Engineer: The site on this low affinity immunoglobulin epsilon Fc receptor-like protein from Entelurus aequoreus mixes hydrophobic side chains with charged and polar ones. How does an antibody Fv cover the first kind while giving the others partners?

The target is: MFFSSLQANGKYIYQKGPETFKEAKDICINKFGANLVSIHNDLEHKEVLQVIRSNNGGAIVDTWIGLDDIIQEGSFVWSAGTPYVPSAFSSFAVKGNIKSKDYVYIGTGGMGCASKGSVQRPFVCA

The starting Fv is: VH: QVQLVESGGGLVQPGRSLRLSCAASGFTTGFSTDHWVRQVPGKGLEWVSGINQFGDLIVYADFVKGRFTIARDNAKNSLFLQMNSLRAEDTALYYCAKHVVDTGVPNTETEVWGQGTTVTVSS VL: AIQMTQSPSSLSASVGDRVTITCRTSQTVYYLLNWYQQKPGKAPKLLIYDAKRLESGVPSRFSGSGYGTDFTLTISSLQPEDFATYFCQQSFVFSGAFGQGTKVEIK

A model of the two together, with the target as the first chain:
Amino acid sequence: MFFSSLQANGKYIYQKGPETFKEAKDICINKFGANLVSIHNDLEHKEVLQVIRSNNGGAIVDTWIGLDDIIQEGSFVWSAGTPYVPSAFSSFAVKGNIKSKDYVYIGTGGMGCASKGSVQRPFVCA
Amino acid sequence: QVQLVESGGGLVQPGRSLRLSCAASGFTTGFSTDHWVRQVPGKGLEWVSGINQFGDLIVYADFVKGRFTIARDNAKNSLFLQMNSLRAEDTALYYCAKHVVDTGVPNTETEVWGQGTTVTVSS
Amino acid sequence: AIQMTQSPSSLSASVGDRVTITCRTSQTVYYLLNWYQQKPGKAPKLLIYDAKRLESGVPSRFSGSGYGTDFTLTISSLQPEDFATYFCQQSFVFSGAFGQGTKVEIK
């Protein structure tokens, strides 16, 4: 557990922005050589929530993450190119209207929330 | 809390090489990038090269044109600039700098600079 | 490469004056612009990062603003210790390009 925290040092970069999804991604790539954060399991989900809380006085603030279904509606893909696999999680799901091509932010309850990309939000790079 | 000390500067003839070192004391939490910046006395700052803490993003200013190589040695907590094919216009005070995005403290960035090491390229 | 242009190149002002320095970039850098202060014989000191965020220990008379290509550093009431050269730097593209500098002299 202690070594896991040390291994996460520098892994997640919080940016207050706010920026649209595309602008946030552009900044992650160009400034940091990273992308919007991908989350593949409960541990990474918890780590990202902690980064958001640490930067917001313990609160979860609506925050862009690297998940969208722009290529194929309903088929969410992480910025790492991996598919979103709901069964990989016990505590994370994408909520909201998933019938349209959307981008995803962390929102209420630490859940993924589908949204249009033009909304400006803080974001996490990894 | 982090301190940077450059070394390796000196007087060299055009066409020769120098290796600059930057030793860091202390440690940082969060994401960091390391940079070399140079300055001719009485003139502006000129960014030379940068590298992120993982070594997977390295960029050089256009004027470098393959002559300089930036490298990190994480075990020694050190940054290097190998300067080959030196020209008179490379004469400057060379600073190293570390930029830190602190992921453990809300929304803070800090930057630490060394005092610089002088490179003089002259016949 | 992103071109950085500061205005003015130098200025003279009295203690208590409001001083404004501008920086223009050749392409958008979003909010990713830093301001530095440098005194003779010293290394540069980061004052403002991400356009408007003050570095720890920087007096509140310093402020920054801007987004995209046009940015401003303001000193609301110039003090004797503010006599220095100021640089902008874009931090959007990893290259870290600097403006040419603005020398602030106190009358």

Analyst: Every structure and binding outcome here is predicted, and none is measured. Numbering is sequential along each chain. Binder residues are labelled heavy or light, and all others are the target's.

Engineer: Assume heavy Q53N + light F92Y. Heavy Q53 grazes N9 and G10, while light F92 in CDR-L3 lies against D26, I27 and N30 and shares a backbone hydrogen bond with K31. Is binding predicted to drop?

Analyst: Yes, it is predicted to drop, and no reliable pose emerges. The added hydroxyl may fit poorly, but either substitution could be responsible.

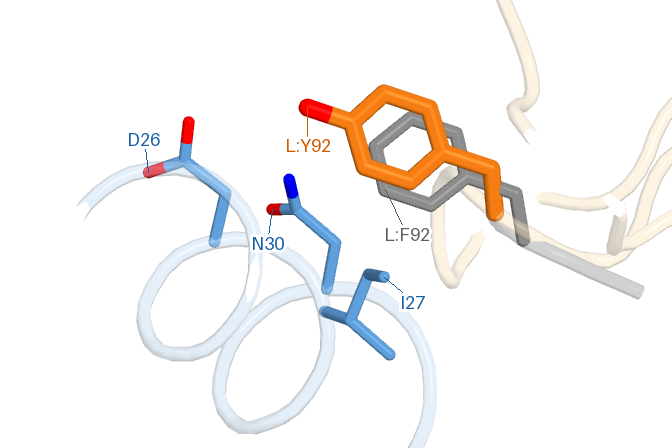
Light F92Y near D26, I27 and N30, with the old side chain gray, the new one orange and target residues blue. The close-ups each come from a single predicted structure, whose polar contacts are dashed; a bond that most other predictions lack is treated as absent in the text.

Engineer: Does heavy G30Y + heavy T103I + light D50E help or harm? The glycine's backbone hydrogen-bonds to N9, the threonine brushes I13 and its surroundings, and the aspartate forms a salt bridge with K31.

Analyst: It harms predicted binding and leaves the placement uncertain. Tyrosine may crowd CDR-H1, or the longer acid may misalign the salt bridge.

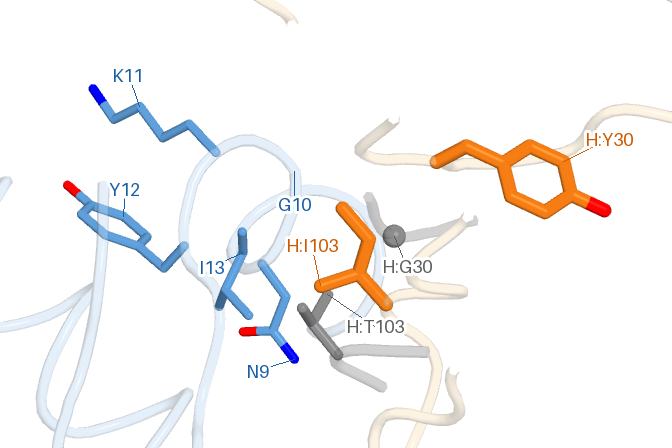
Heavy T103I and heavy G30Y near target N9, G10 and I13.

Engineer: How does light R53Q + light F94E fare against the current lead? The arginine sits near the like charge of K16, and the phenylalanine skims N30 and K31.

Analyst: Worse in the prediction, with no dependable contacts to read. Any relief of repulsion may be outweighed by trading an aromatic ring for an acid.

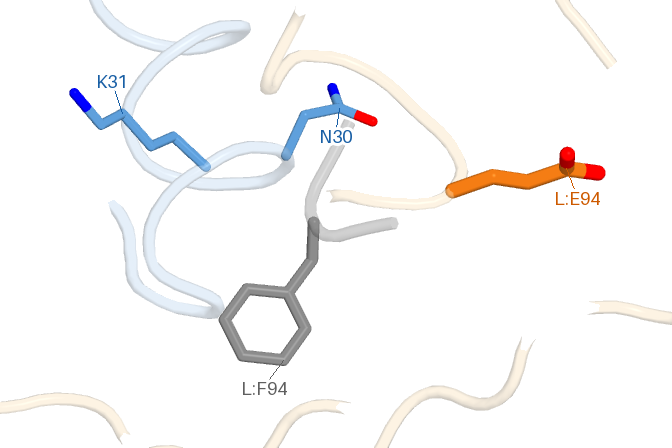
Light F94E laid onto the earlier pose, near target N30 and K31.

Engineer: How would heavy V105Y + heavy E109S + light V93Q change the interaction? The valines lightly touch N55 and N30 respectively, and the glutamate pairs with K31.

Analyst: It is expected to weaken it. The pose is unresolved, but serine cannot keep that salt bridge, a plausible cost.

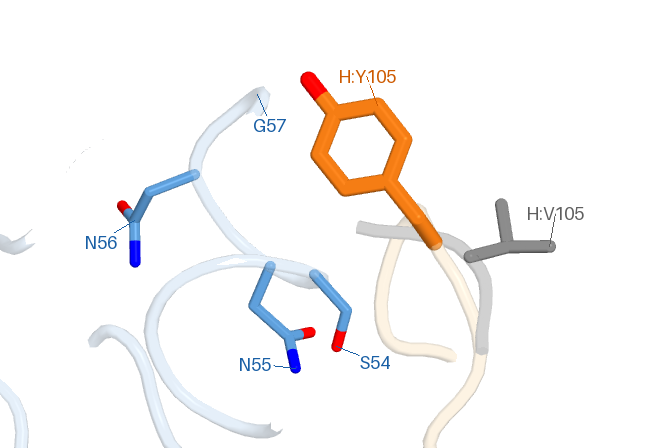
Heavy V105Y near target S54, N55 and N56.

Engineer: Heavy F31 rests on I13 and F32, heavy V101 grazes both, and heavy Q53 borders N9. Claim: heavy F31M + heavy Q53E + heavy V101W binds about as well as the current lead. True or false?

Analyst: False; modelled binding is worse, with no clear placement. That hydrophobic patch may miss the phenyl ring or lack room for tryptophan.

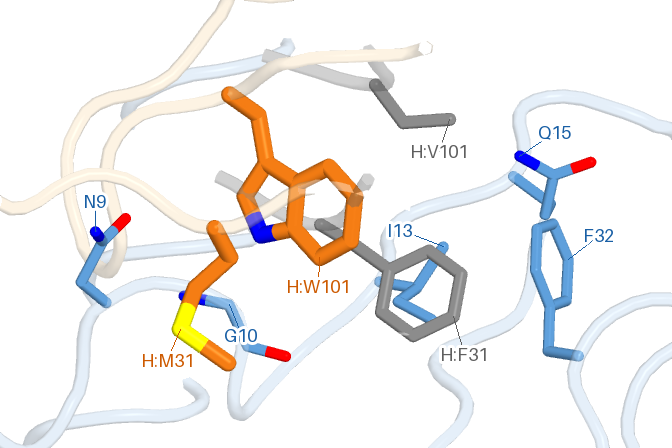
Heavy V101W and heavy F31M laid onto the earlier pose, near target I13, Q15 and F32.

Engineer: Does heavy F31Q + heavy P106Y + light F92Q make the binder stick better? It replaces the rings on I13 and I27, and the proline against N55.

Analyst: No, predicted binding is worse and the pose doubtful. Two polar amides probably replace that aromatic packing poorly.

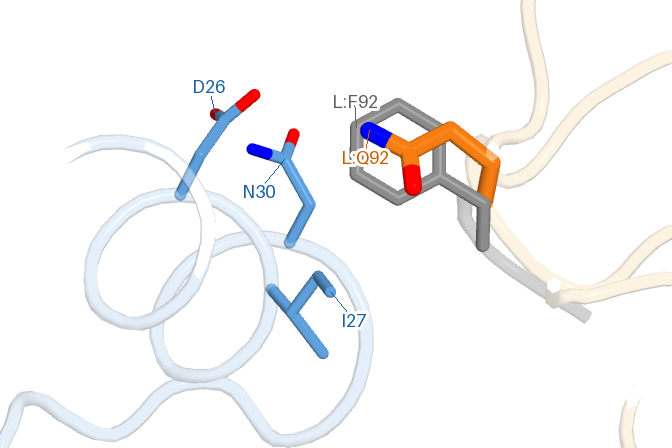
Light F92Q laid onto the earlier pose, near target D26, I27 and N30.

Engineer: Assume heavy D102I + heavy P106Q + light V93I. The CDR-H3 aspartate has no steady target partner, the proline meets N55, and the valine grazes N30. Is binding predicted to drop?

Analyst: No, it is predicted to rise, and this becomes the current lead. The pose shifts. Light I93 lies against K31 and makes a backbone hydrogen bond with N30, while heavy I102 still lacks a partner and heavy Q106 only brushes N55. Heavy N52 and heavy N107 gain bonds to the target backbone, though packing against K16, G17 and D26 is lost. Isoleucine may seat CDR-L3 better, but its effect is not isolated.

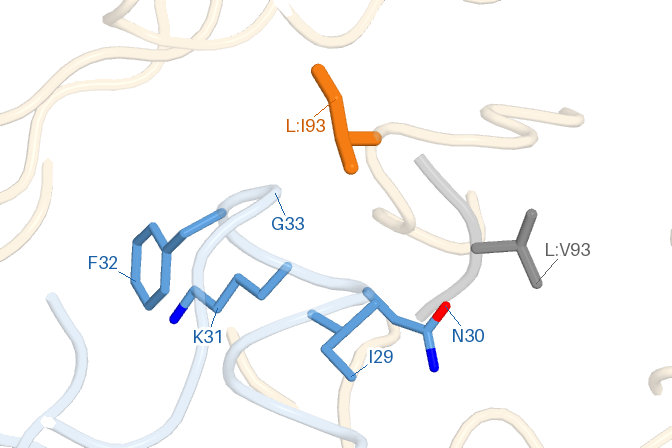
Light V93I near target N30, K31 and F32, with the old binder laid onto the new pose.

Engineer: Tell me whether heavy G30R + heavy F31A + light R53Y helps or harms. The glycine now skims Q7 and G10, the phenylalanine covers G10, I13 and F32, and the arginine just reaches K16.

Analyst: It harms predicted binding greatly, and no trustworthy pose remains. Alanine probably leaves the hydrophobic patch uncovered.

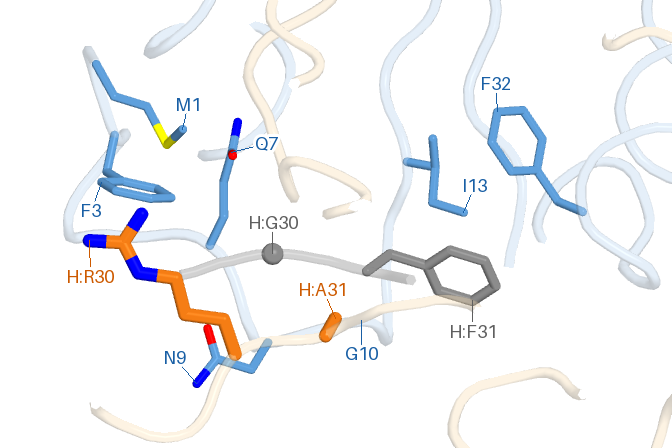
Heavy F31A and heavy G30R near target Q7, G10, I13 and F32.

Engineer: At those same CDR-H1 contacts, how does heavy G30N + heavy F31M fare?

Analyst: Far worse by prediction, without a settled pose. Flexible methionine may be a poor stand-in for a flat ring, or the loop may need glycine's backbone freedom.

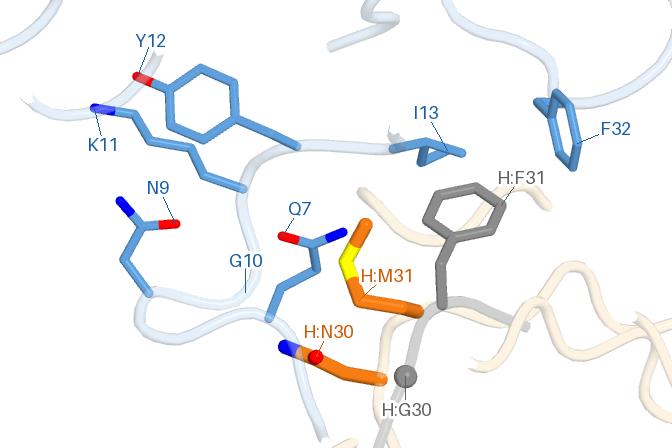
Heavy F31M and heavy G30N near target G10, I13 and F32.

Engineer: How would heavy G104L + light I93D change the interaction? The glycine grazes S54 and N55, and the isoleucine engages N30 and K31.

Analyst: It is expected to weaken it sharply. The geometry is uncertain, but aspartate likely forfeits nonpolar packing, and leucine may distort CDR-H3.

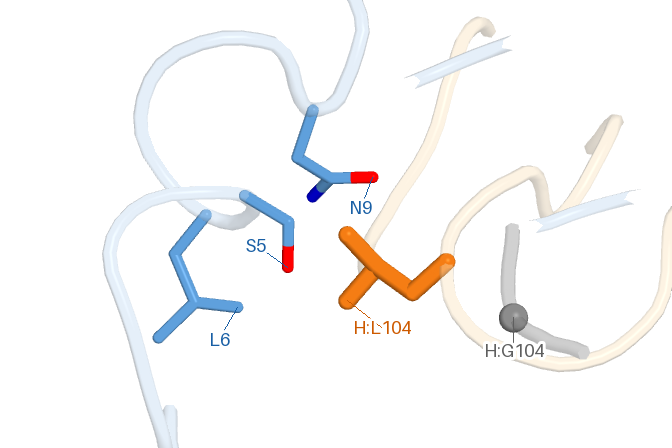
Heavy G104L with target S5, L6 and N9.

Engineer: Claim: heavy G30S + heavy G104A + light S91D matches the current lead. Both glycines touch the target only lightly, as the serine does at N30 and K31. True or false?

Analyst: False; computed binding is far worse, with no credible placement. Even small side chains may disturb these loops, or the new charge may be costly to bury.

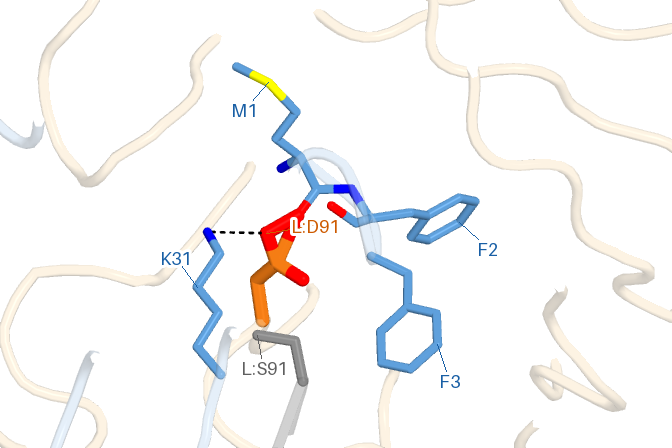
Light S91D with target M1, F2, F3 and K31.

Engineer: Does light Y30L + light F92Y + light I93V improve binding? The CDR-L1 tyrosine spans E23, D26 and I27 and hydrogen-bonds to D26. The phenylalanine meets N30, and the isoleucine N30 and K31.

Analyst: No, predicted binding is worse. Light L30 has no steady contact, and light V93 loses the backbone bond and K31 packing, while light Y92 still meets N30. The first two changes look the likelier causes, since leucine has neither ring nor hydroxyl and valine has less reach.

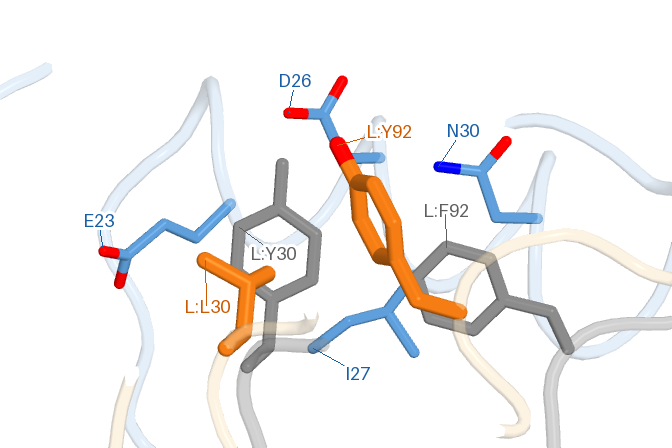
Light Y30L and light F92Y near target E23, D26, I27 and N30.

Engineer: Assume heavy F31Y + heavy T33R. The ring covers G10, I13 and F32, and the threonine grazes K31 and F32. Is binding predicted to drop?

Analyst: No, it is predicted to rise, making this the current lead. Heavy Y31 stays on I13 and F32 and hydrogen-bonds to the F32 backbone, and heavy R33 bonds to the K31 backbone. Light Y67 gains a bond to E23, while heavy N52 loses its bond to G33. Keeping the ring while adding polar contacts may explain the gain.

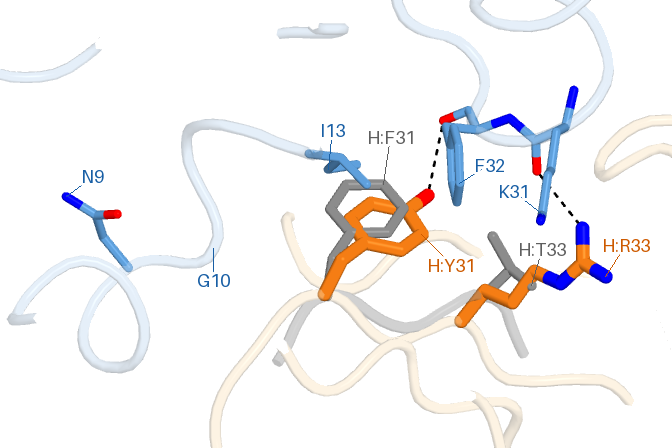
Heavy F31Y and heavy T33R near target I13, K31 and F32.

Engineer: Does heavy Y31F + heavy R33F + heavy V105P help or harm? It replaces both of those backbone-binding side chains and a valine that skims S54, N55 and N56.

Analyst: It helps predicted binding and becomes the current lead. Heavy F31 keeps its packing, but both hydrogen bonds go, heavy F33 has no steady target contact, and heavy P105 only grazes S54 and N55. The contacts do not explain the gain, though proline might stiffen CDR-H3 usefully.

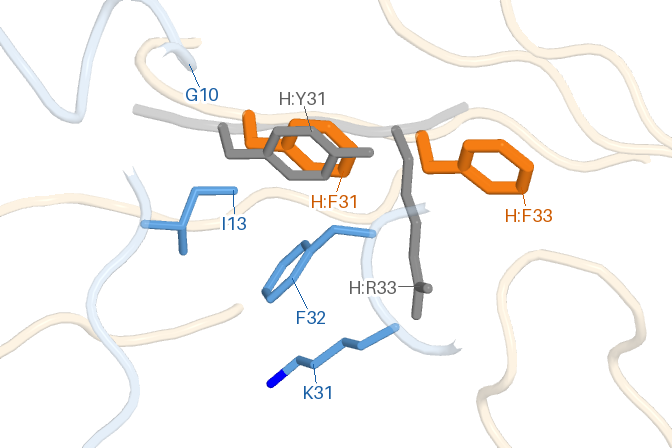
Heavy Y31F and heavy R33F near target I13, K31 and F32.

Engineer: How does heavy N107R + light Y30H + light D50E fare? The asparagine now hydrogen-bonds to Q7, the tyrosine to D26, and the aspartate pairs with K31.

Analyst: Far worse in the prediction, with a shifted pose. Heavy R107 bonds to the Y14 backbone, light H30 keeps E23 and I27 but loses D26, and light E50 merely brushes Q15. Light I93 also loses its backbone bond and K31 packing. Salt bridge geometry may matter as much as charge.

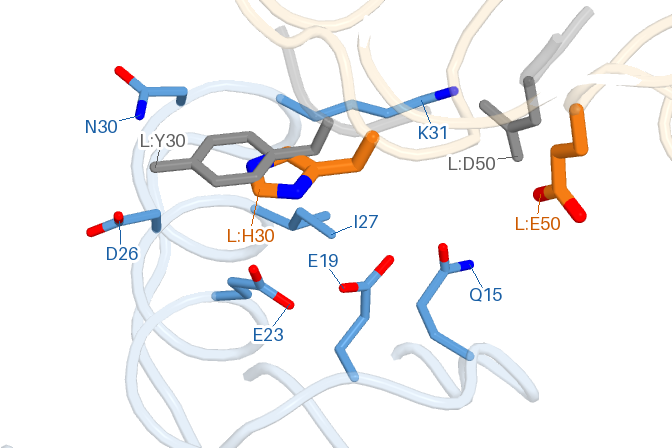
Light Y30H and light D50E near target Q15, D26, I27 and K31.

Engineer: How would light L32E + light S91T + light F94L change the interaction? The leucine nestles against I27, N30 and K31, the serine grazes N30, and the phenylalanine rests on I29 and N30.

Analyst: It is expected to weaken it greatly, leaving no reliable pose. Burying glutamate beside I27 is probably costly, and the lost ring may add to that.

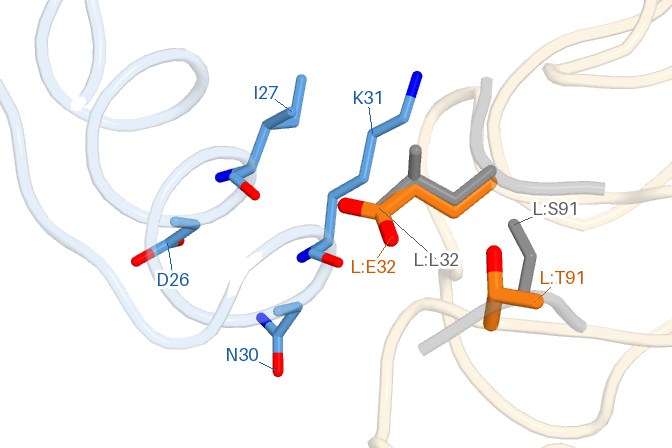
Light L32E and light S91T laid onto the earlier pose, near target I27, N30 and K31.

Engineer: Which design comes out best?

Analyst: The one carrying heavy T33F + heavy D102I + heavy V105P + heavy P106Q + light V93I. It is predicted to bind far better than the start, with moderate confidence in the interface.

Its sequence is: VH: QVQLVESGGGLVQPGRSLRLSCAASGFTTGFSFDHWVRQVPGKGLEWVSGINQFGDLIVYADFVKGRFTIARDNAKNSLFLQMNSLRAEDTALYYCAKHVVITGPQNTETEVWGQGTTVTVSS VL: AIQMTQSPSSLSASVGDRVTITCRTSQTVYYLLNWYQQKPGKAPKLLIYDAKRLESGVPSRFSGSGYGTDFTLTISSLQPEDFATYFCQQSFIFSGAFGQGTKVEIK

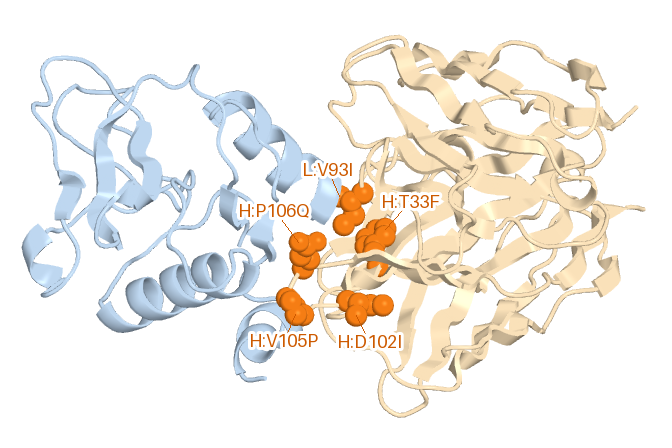
The final complex, with the target pale blue, the binder pale orange and side chains that differ from the start as orange spheres.

Engineer: What does this target want from a binder?

Analyst: The predictions favor aromatic and aliphatic side chains along the target helix from E23 to F32: tyrosines at light 30 and 31, leucine at light 32, isoleucine at light 93, and rings at light 92 and 94. Light D50 and heavy E109 pair with K31, framework light Y67 hydrogen-bonds to E19 and E23, and phenylalanine or tyrosine at heavy 31 covers I13 and F32.

Substitutions always come in groups, so single-position preferences are inferences. Still, the predictions favor keeping glycine at heavy 30 and 104 and leaving the two acids at K31 unchanged. They argue against removing the ring at heavy 31 and against placing acids at light 32, 91, 93 or 94, however close that lysine sits.